Reshaping a minibinder against a DUF559 domain

The binder covered a patch of a DUF559 domain-containing protein from Caulobacterales, where a leucine-bearing strand lay between helices and loops. This surface offered hydrophobic side chains, exposed backbone groups and a glutamate on either flank. All structures and binding effects here are computed estimates that would need confirming by experiment.

Target sequence: MNRTALARRLRQRQTFAEKALWTLVRNRRLGGFKFQRQAVIDRYIVDFVCESAKVIVELDGAAHDGREEHDANRARILEPCGYLVLRFRNEQVLVDPGGTTDEILTVLRMGRA

Starting binder sequence: SWEALFRRYAHDPNEAIATYLRIARALLRRLRRPGGLSGRERRRAREIYEQAARIALRLIRREQ

Backbone model:
């Protein structure tokens, strides 16, 4: 399998994982929290953000999967802006979407009064 | 100490400080509970705890 075919497969998994998670969090379905997808924060486009809690959710593929920025660079910029970044692998989301949303919801609820 | 910080900022108008202190405190309690977390869960919880604590402390410093 050449590099172009591998890159296409990895992007497809990223797209499916993003769609799966969006289906579970859209329209305040996850604990009544409002999520936005593909949001601009500083100079980055993040996969998902709950702005009221300043929590970003990022889906990662294999290292060097062609995303706009390295994950380490994003963390160095987004944390000083006051965002907590929860990272999940695409495979984790696809294999266990309920476990993924349970962790997200648990963190969001820990922050409520 | 965490208790002092939590008391100081529990009702702060900057709700973000209180939010991240709550997250950090809750995760620290889980990390200190014997037999509560697997090795993978413990590493994950510590990672999130450290991040929440850094953010809360940074926001506190900005208010000073």
């Amino acid at each position: 399998m050449n590099r172009t075919a591998l890159a296409r497969r990895l992007r497809q998994r990223q797209t499916f994982a993003e769609k799966a998670l969006w289906t579970l969090v859209r329209n305040r379905r996850l604990g009544g929290f409002k999520f936005q997808r593909q949001a601009v924060i500083d100079r980055y486009i993040v996969d998902f953000v709950c702005e009221s809690a300043k929590v970003i959710v990022e889906l990662d593929g294999a290292a060097h999967d062609g995303r706009e920025e390295h994950d380490a660079n994003r963390a160095r910029i987004l944390e000083p802006c006051g965002y907590l970044v929860l990272r999940f692998r695409n495979e984790q989301v696809l294999v266990d979407p309920g476990g993924t949303t349970d962790e997200i919801l648990t963190v969001l609820r820990m922050g409520r009064a | 100490s965490w208790e002092a910080l939590f008391r100081r900022y529990a009702h702060d108008p900057n709700e973000a400080i209180a939010t991240y202190l709550r997250i950090a405190r809750a995760l620290l309690r889980r990390l200190r509970r014997p037999g509560g977390l697997s090795g993978r869960e413990r590493r994950r919880a510590r990672e999130i705890y450290e991040q929440a604590a850094r953010i809360a402390l940074r926001l506190i410093r900005r208010e000073q």

The 64-residue binder met the target with its second and third helices. Each variant was made from the best design so far, called the parent, and compared with it. Replacements always refer to the binder.

The first variant combined R44W, I48F and I55R along the third helix and ranked far lower. In the parent, Arg44 formed a salt bridge with target Glu103 and a hydrogen bond to the backbone of target Arg87. Ile48 lay against the target's Leu84 and Leu86, and Ile55 against its Gly82 and Leu84. The variant had no reliable placement, so lost charge, added bulk and a charge beside leucine were all possible causes.

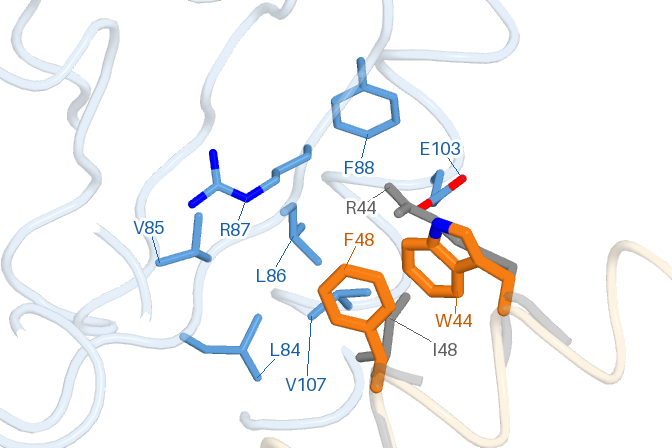
R44W and I48F near target Leu84, Leu86, Arg87 and Glu103, with old side chains gray, new ones orange and target residues blue. Here and below, any dashes link polar atoms that lie close in one sampled model; the discussion ignores those that don't recur across predictions.

Y20K and A26R in the second helix, together with R44I, were predicted to bind much more weakly. Tyr20 had hydrogen-bonded to the backbone of target Lys54 and Gly82 and rested on target Leu84, while Ala26 touched target Met110. Positive charges may have suited these hydrophobic neighbours poorly, and isoleucine could not keep the Arg44 salt bridge. No dependable complex emerged.

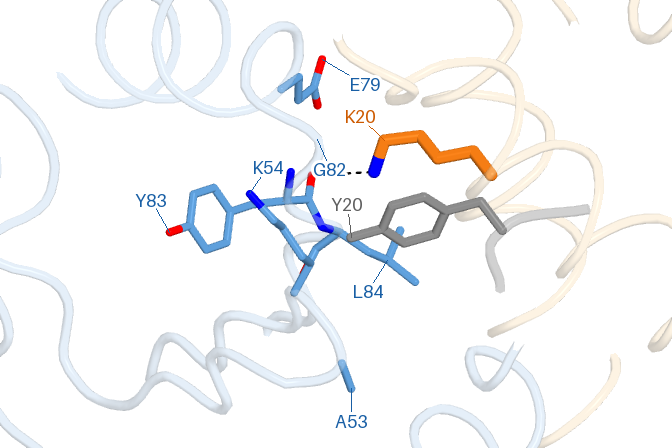
Y20K beside target Lys54, Gly82 and Leu84.

With L27K and I55L, the design ranked far below the parent and its position became uncertain. Leu27, in the second helix, had leaned on target Met110, an unlikely partner for a charged lysine. Leucine at 55 stayed hydrophobic but branched at a different carbon, which could have altered the fit against target Leu84.

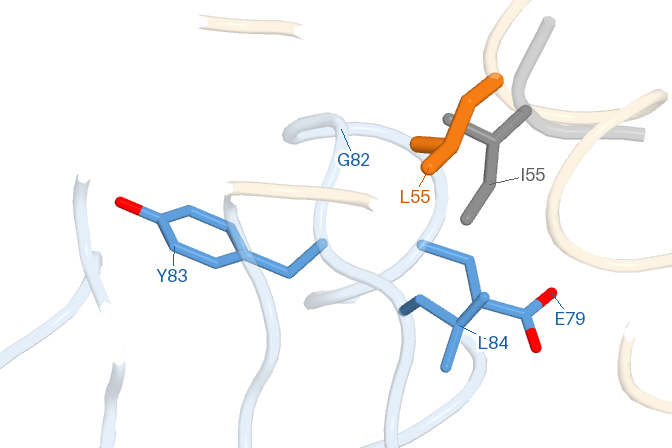
I55L near target Gly82 and Leu84.

Y20N, I55H and R62K together were predicted to bind much more tightly. The smaller Asn20 kept the hydrogen bond to target Gly82 but gave up tyrosine's other contacts, and binder Ile23 now reached target Leu84. His55 lay against target Glu79 and bonded to the backbone of target Tyr83, while binder Gln51 lost touch with Glu79. Near the end of the third helix, Lys62 only grazed target Pro80, whose backbone Arg62 had bonded. No single replacement could be credited, and all three entered the new parent.

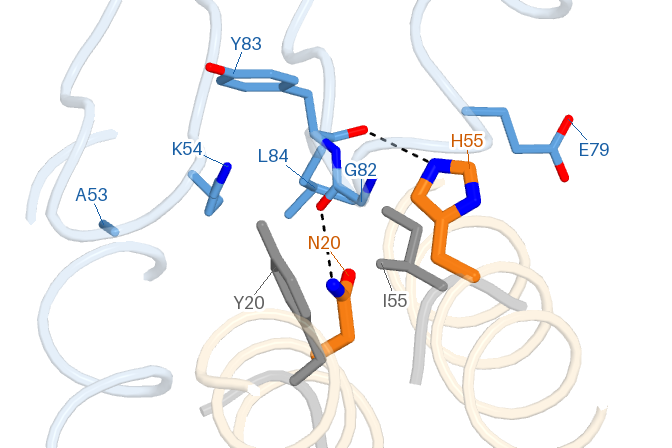
Y20N and I55H among target Glu79, Gly82, Tyr83 and Leu84.

I48M alone was predicted to be very harmful, leaving no trustworthy binding arrangement. Isoleucine had sat against target Leu84 and Leu86. Methionine is also hydrophobic, but longer and more flexible, so this site seemed to depend on a compact, branched shape.

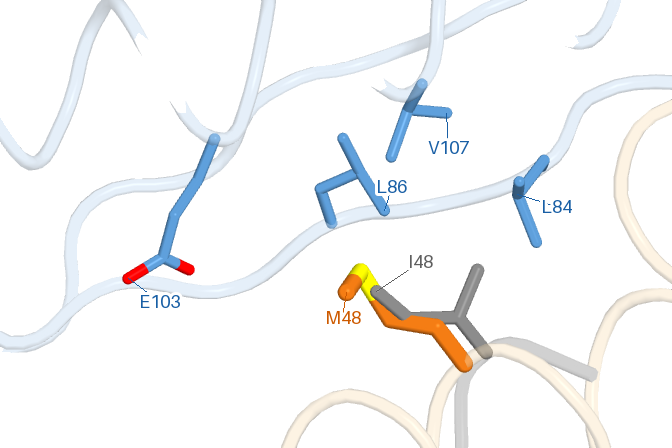
I48M near target Leu84 and Leu86.

The pair N20H and L59F ranked lower. His20 kept the bond to target Gly82, added bonds to the backbone of target Ala53 and Lys54, and touched target Tyr83 and Leu84. In the third helix, Phe59 lost leucine's faint contact with target Pro80 and Gly82. The contacts did not readily explain the decline, and showed that a richer network need not rank higher.

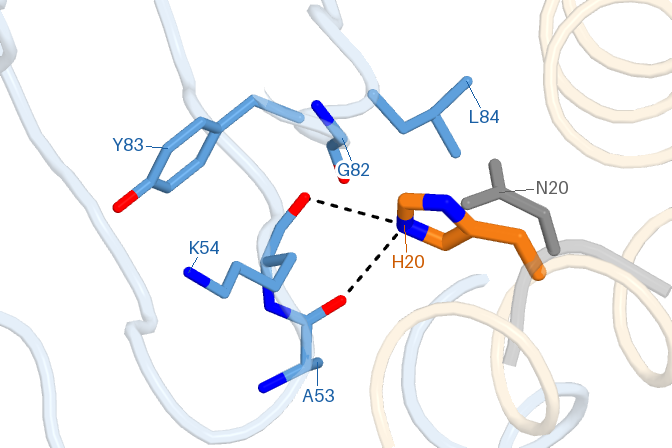
N20H beside target Ala53, Lys54, Gly82 and Tyr83.

Much weaker binding was predicted for R54F with R58E, and the binder found no convincing position. In the parent's third helix, Arg54 made a salt bridge with target Glu79, and Arg58 lay against that glutamate and target Pro80. Removing both positive charges and adding a negative one probably made this face a poor match for the acidic side chain.

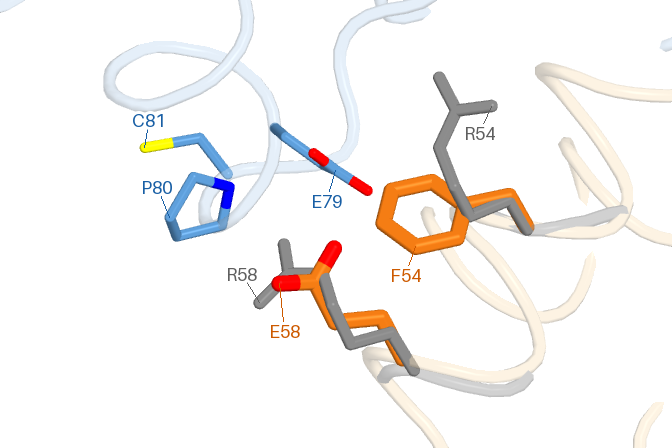
R54F and R58E near target Glu79 and Pro80.

T19I, a single replacement in the second helix, ranked far higher. Threonine had touched target Gly111, whereas isoleucine settled against target Ala53 and Lys54. Exchanging a hydroxyl for a larger hydrocarbon branch plausibly gave better cover of the alanine and the nonpolar part of the lysine. This variant became the parent.

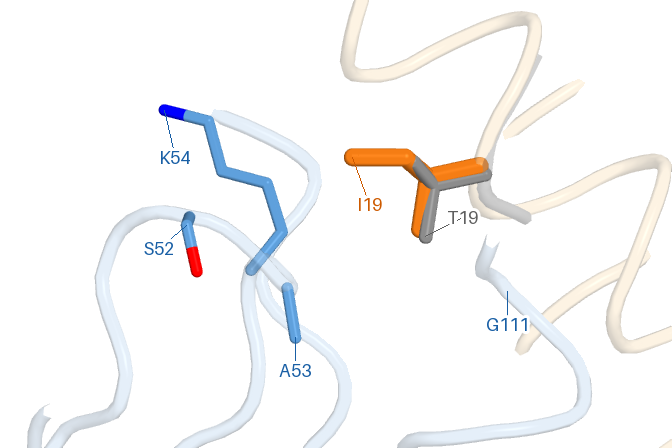
T19I among target Ala53, Lys54 and Gly111.

Next came I23Q, R44K and L59F, which ranked far lower and gave no reliable complex. Ile23, in the second helix, had spanned target Leu84, Met110 and Gly111, a largely nonpolar spot ill suited to an amide. Lysine at 44 kept the charge but lacked arginine's reach and hydrogen-bonding geometry. Leu59 had been only a marginal contact, though the effects could not be separated.

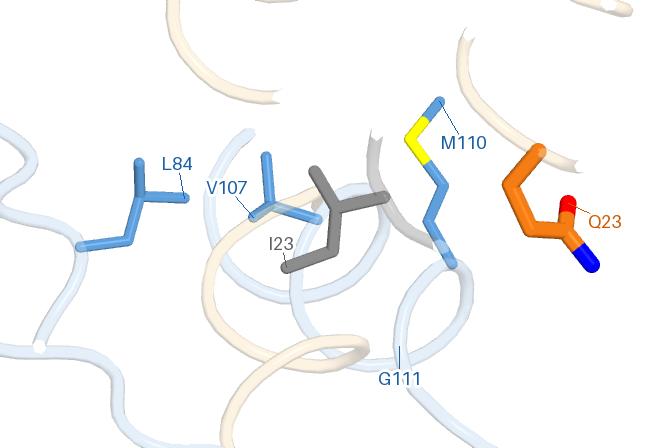
I23Q near target Leu84, Met110 and Gly111.

N14V, Q51S and H55I were jointly predicted to be very harmful. Asn14, in a loop, had no lasting target contact. Gln51, in the third helix, had rested on target Leu84 and bonded to the backbone of target Val85, a distance serine might not span. Isoleucine also removed the side chain that had bonded to target Tyr83. With the binder's placement uncertain, the cause stayed open.

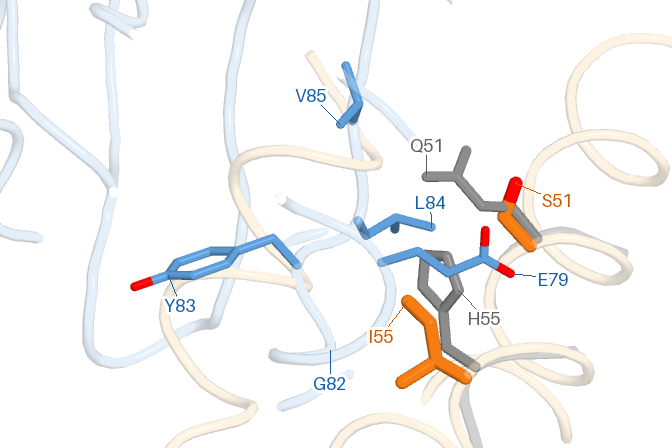
Q51S and H55I near target Tyr83, Leu84 and Val85.

A variant carrying I19M, R44M and A52Q ranked far below the parent and did not settle convincingly on the target. Methionine replaced both the branched side chain against target Ala53 and Lys54 and the charge paired with target Glu103. Ala52, in the third helix, had just brushed target Leu84, where glutamine may have been too large or polar.

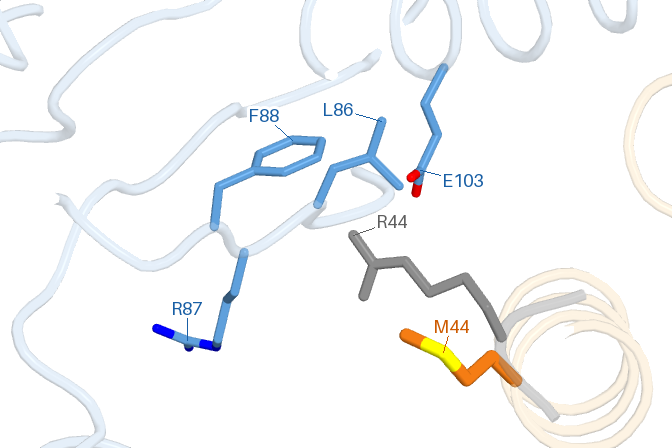
R44M near target Arg87 and Glu103.

L27M, I48N and R58K were predicted to weaken binding greatly, with no dependable arrangement. Leu27 had contacted target Met110, and Arg58 in this parent formed a salt bridge with target Glu79. Their replacements were chemically mild. Asparagine facing target Leu84 and Leu86 was the likeliest culprit, given that position 48 had not tolerated even methionine.

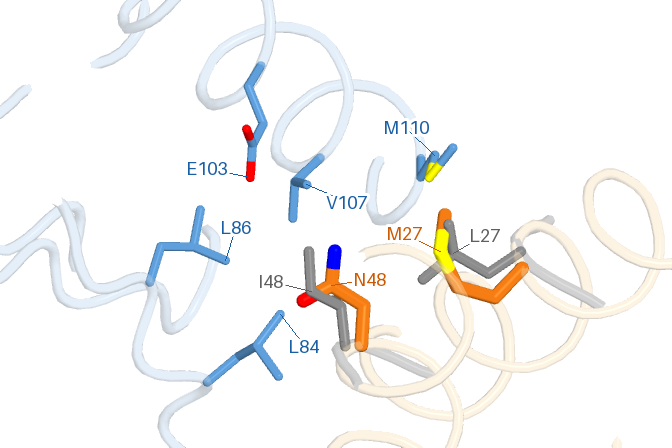
I48N and L27M near target Leu84, Leu86 and Met110.

R44L by itself ranked far lower, and the binder lost its defined position. Leucine could supply neither the salt bridge to target Glu103 nor a side-chain bond to the backbone of target Arg87. This isolated the importance of Arg44. Since the lysine-bearing variant had also fared badly, arginine's geometry may have mattered as well as its charge.

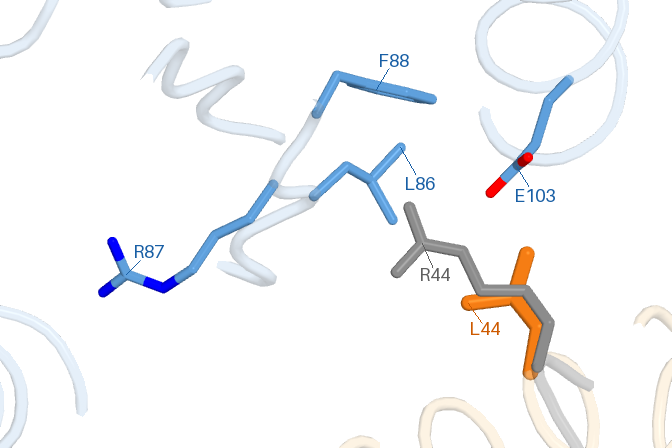
R44L near target Arg87 and Glu103.

For R22A with L27M, predicted binding was much weaker and no clear complex formed. From the second helix, Arg22 had bonded to the backbone of target Gly111 and lain along the target's last residues, through Arg112 and Ala113. Alanine was too short to do the same, although altered packing against target Met110 at position 27 could also have contributed.

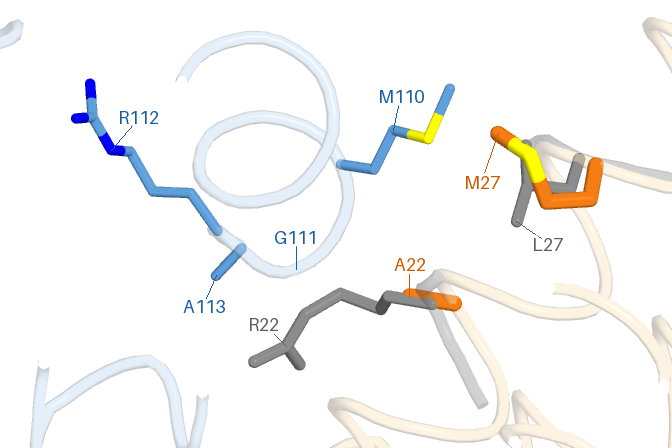
R22A and L27M near target Met110, Gly111, Arg112 and Ala113.

K62Y was predicted to be harmless, ranking about level with the parent. Tyrosine, like lysine, only skimmed target Pro80, suggesting that this helix end was too peripheral for the difference to matter. The parent kept Lys62.

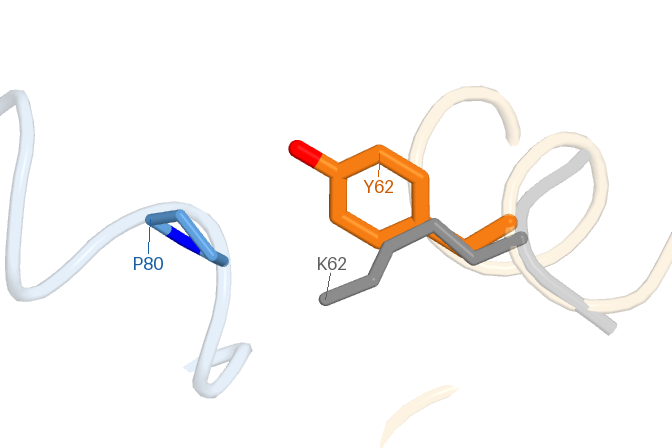
K62Y beside target Pro80.

Combining R58E with L59I gave a lower rank. Glu58 made no lasting target contact, losing arginine's salt bridge with target Glu79, while Ile59 brushed target Pro80 and Gly82 much as leucine had. The charge reversal was therefore the more probable cause.

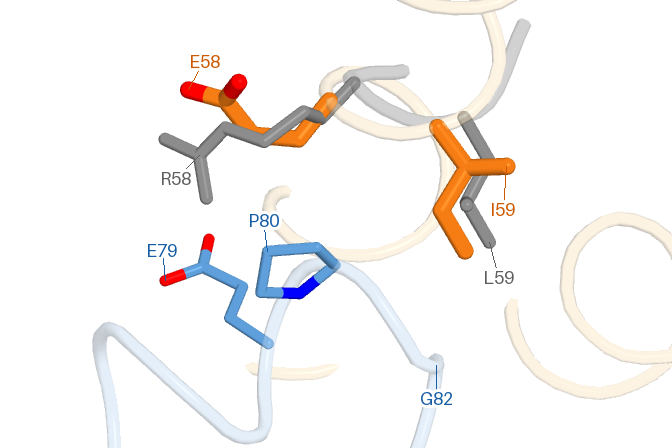
R58E and L59I near target Glu79, Pro80 and Gly82.

A52D and H55T ranked far lower, without a reliable placement. Aspartate put a charge where alanine had grazed target Leu84, which could be costly if it became buried. Threonine was probably too short to reproduce histidine's contacts with target Glu79 and Tyr83.

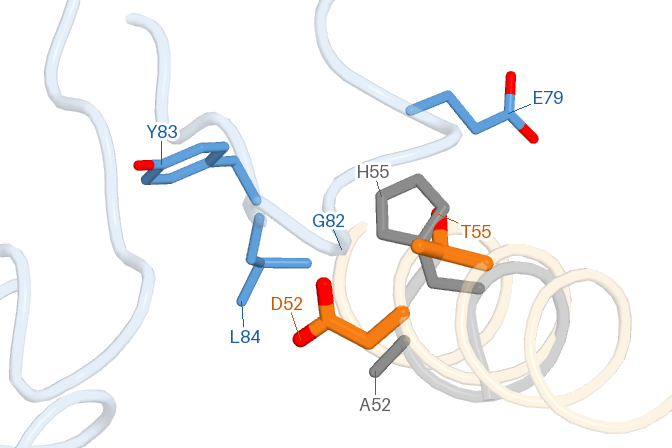
A52D and H55T near target Glu79, Tyr83 and Leu84.

H11N with H55I was predicted to bind more tightly. Loop position 11 had no lasting target contact before or after. Ile55 gave up the bond to target Tyr83 but packed against target Glu79, Gly82 and Leu84. Binder Ala16 also gained contact with Gly82, and Arg58 with target Pro80. Better nonpolar packing was a plausible explanation, though an indirect effect of Asn11 was possible. The result also suggested that N14V or Q51S had caused the earlier loss alongside H55I. Both replacements passed into the parent.

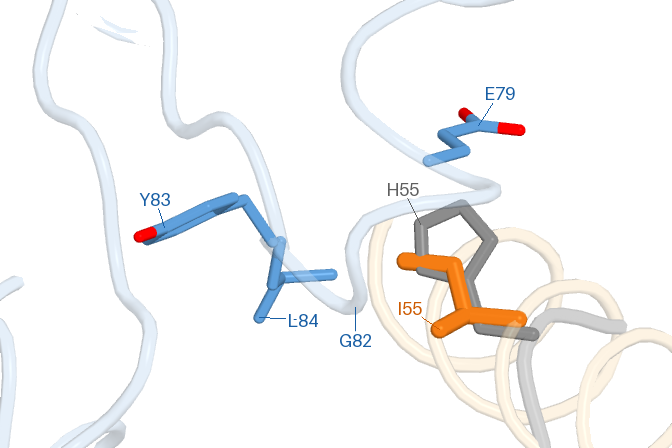
H55I among target Glu79, Gly82, Tyr83 and Leu84.

N20Y with I55L ranked far lower and yielded no trustworthy complex. Tyrosine restored a large ring where asparagine had bonded to target Gly82, and leucine changed the branching against that same glycine and target Leu84. Either might have disturbed the fit, as neither was tested alone.

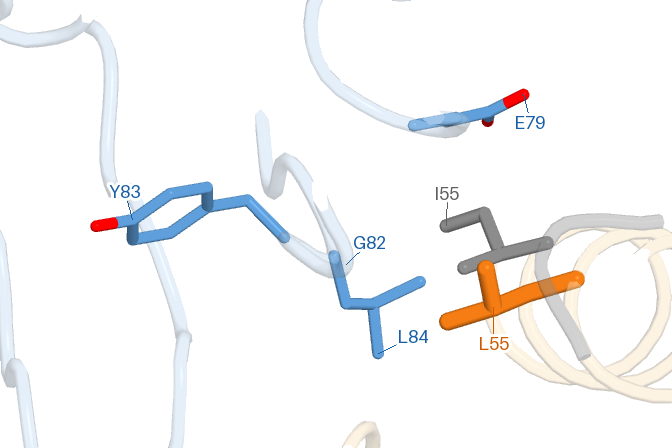
I55L near target Glu79, Gly82 and Leu84.

The best design was thus the parent produced by H11N and H55I. It differed from the start by H11N, T19I, Y20N and R62K, with position 55 back at isoleucine. It ranked far higher than the starting binder, and its interface was predicted with confidence.

Final binder sequence: SWEALFRRYANDPNEAIAINLRIARALLRRLRRPGGLSGRERRRAREIYEQAARIALRLIRKEQ

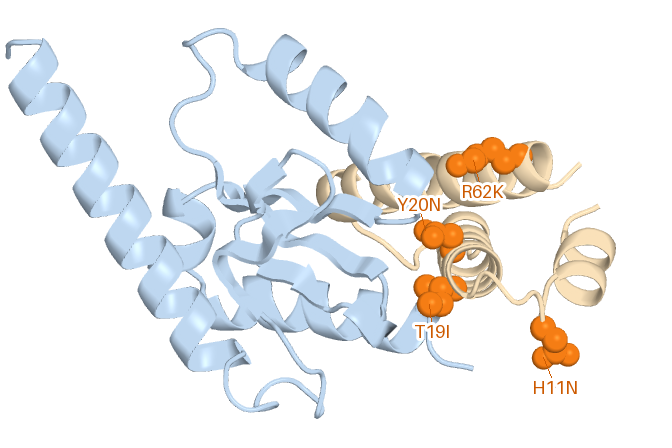
The whole final complex, with the target pale blue, the binder pale orange and side chains that differ from the start as orange spheres.

Against this target, the predictions favored a hydrophobic centre of branched side chains. Binder Ile23, Ile48 and Ile55 gathered around target Leu84, Ile19 covered target Ala53, and Ala26 and Leu27 met target Met110. The clearest evidence was for isoleucine at 19 and 48, where single replacements were compared. Histidine was also workable at 55.

Around that centre, the predictions favored arginines at binder position 44 for target Glu103 and at 54 and 58 for target Glu79. They also favored polar side chains able to reach the target's backbone: Asn20 to Gly82, Arg22 to Gly111, Arg44 to Arg87 and Gln51 to Val85. Position 62 accepted either lysine or tyrosine. The changes to avoid were losing Arg44, reshaping Ile48 and, on the evidence of combined replacements, placing an acid opposite target Glu79, shortening the backbone-bonding side chains at 22 and 51, or putting charges or amides into the hydrophobic centre.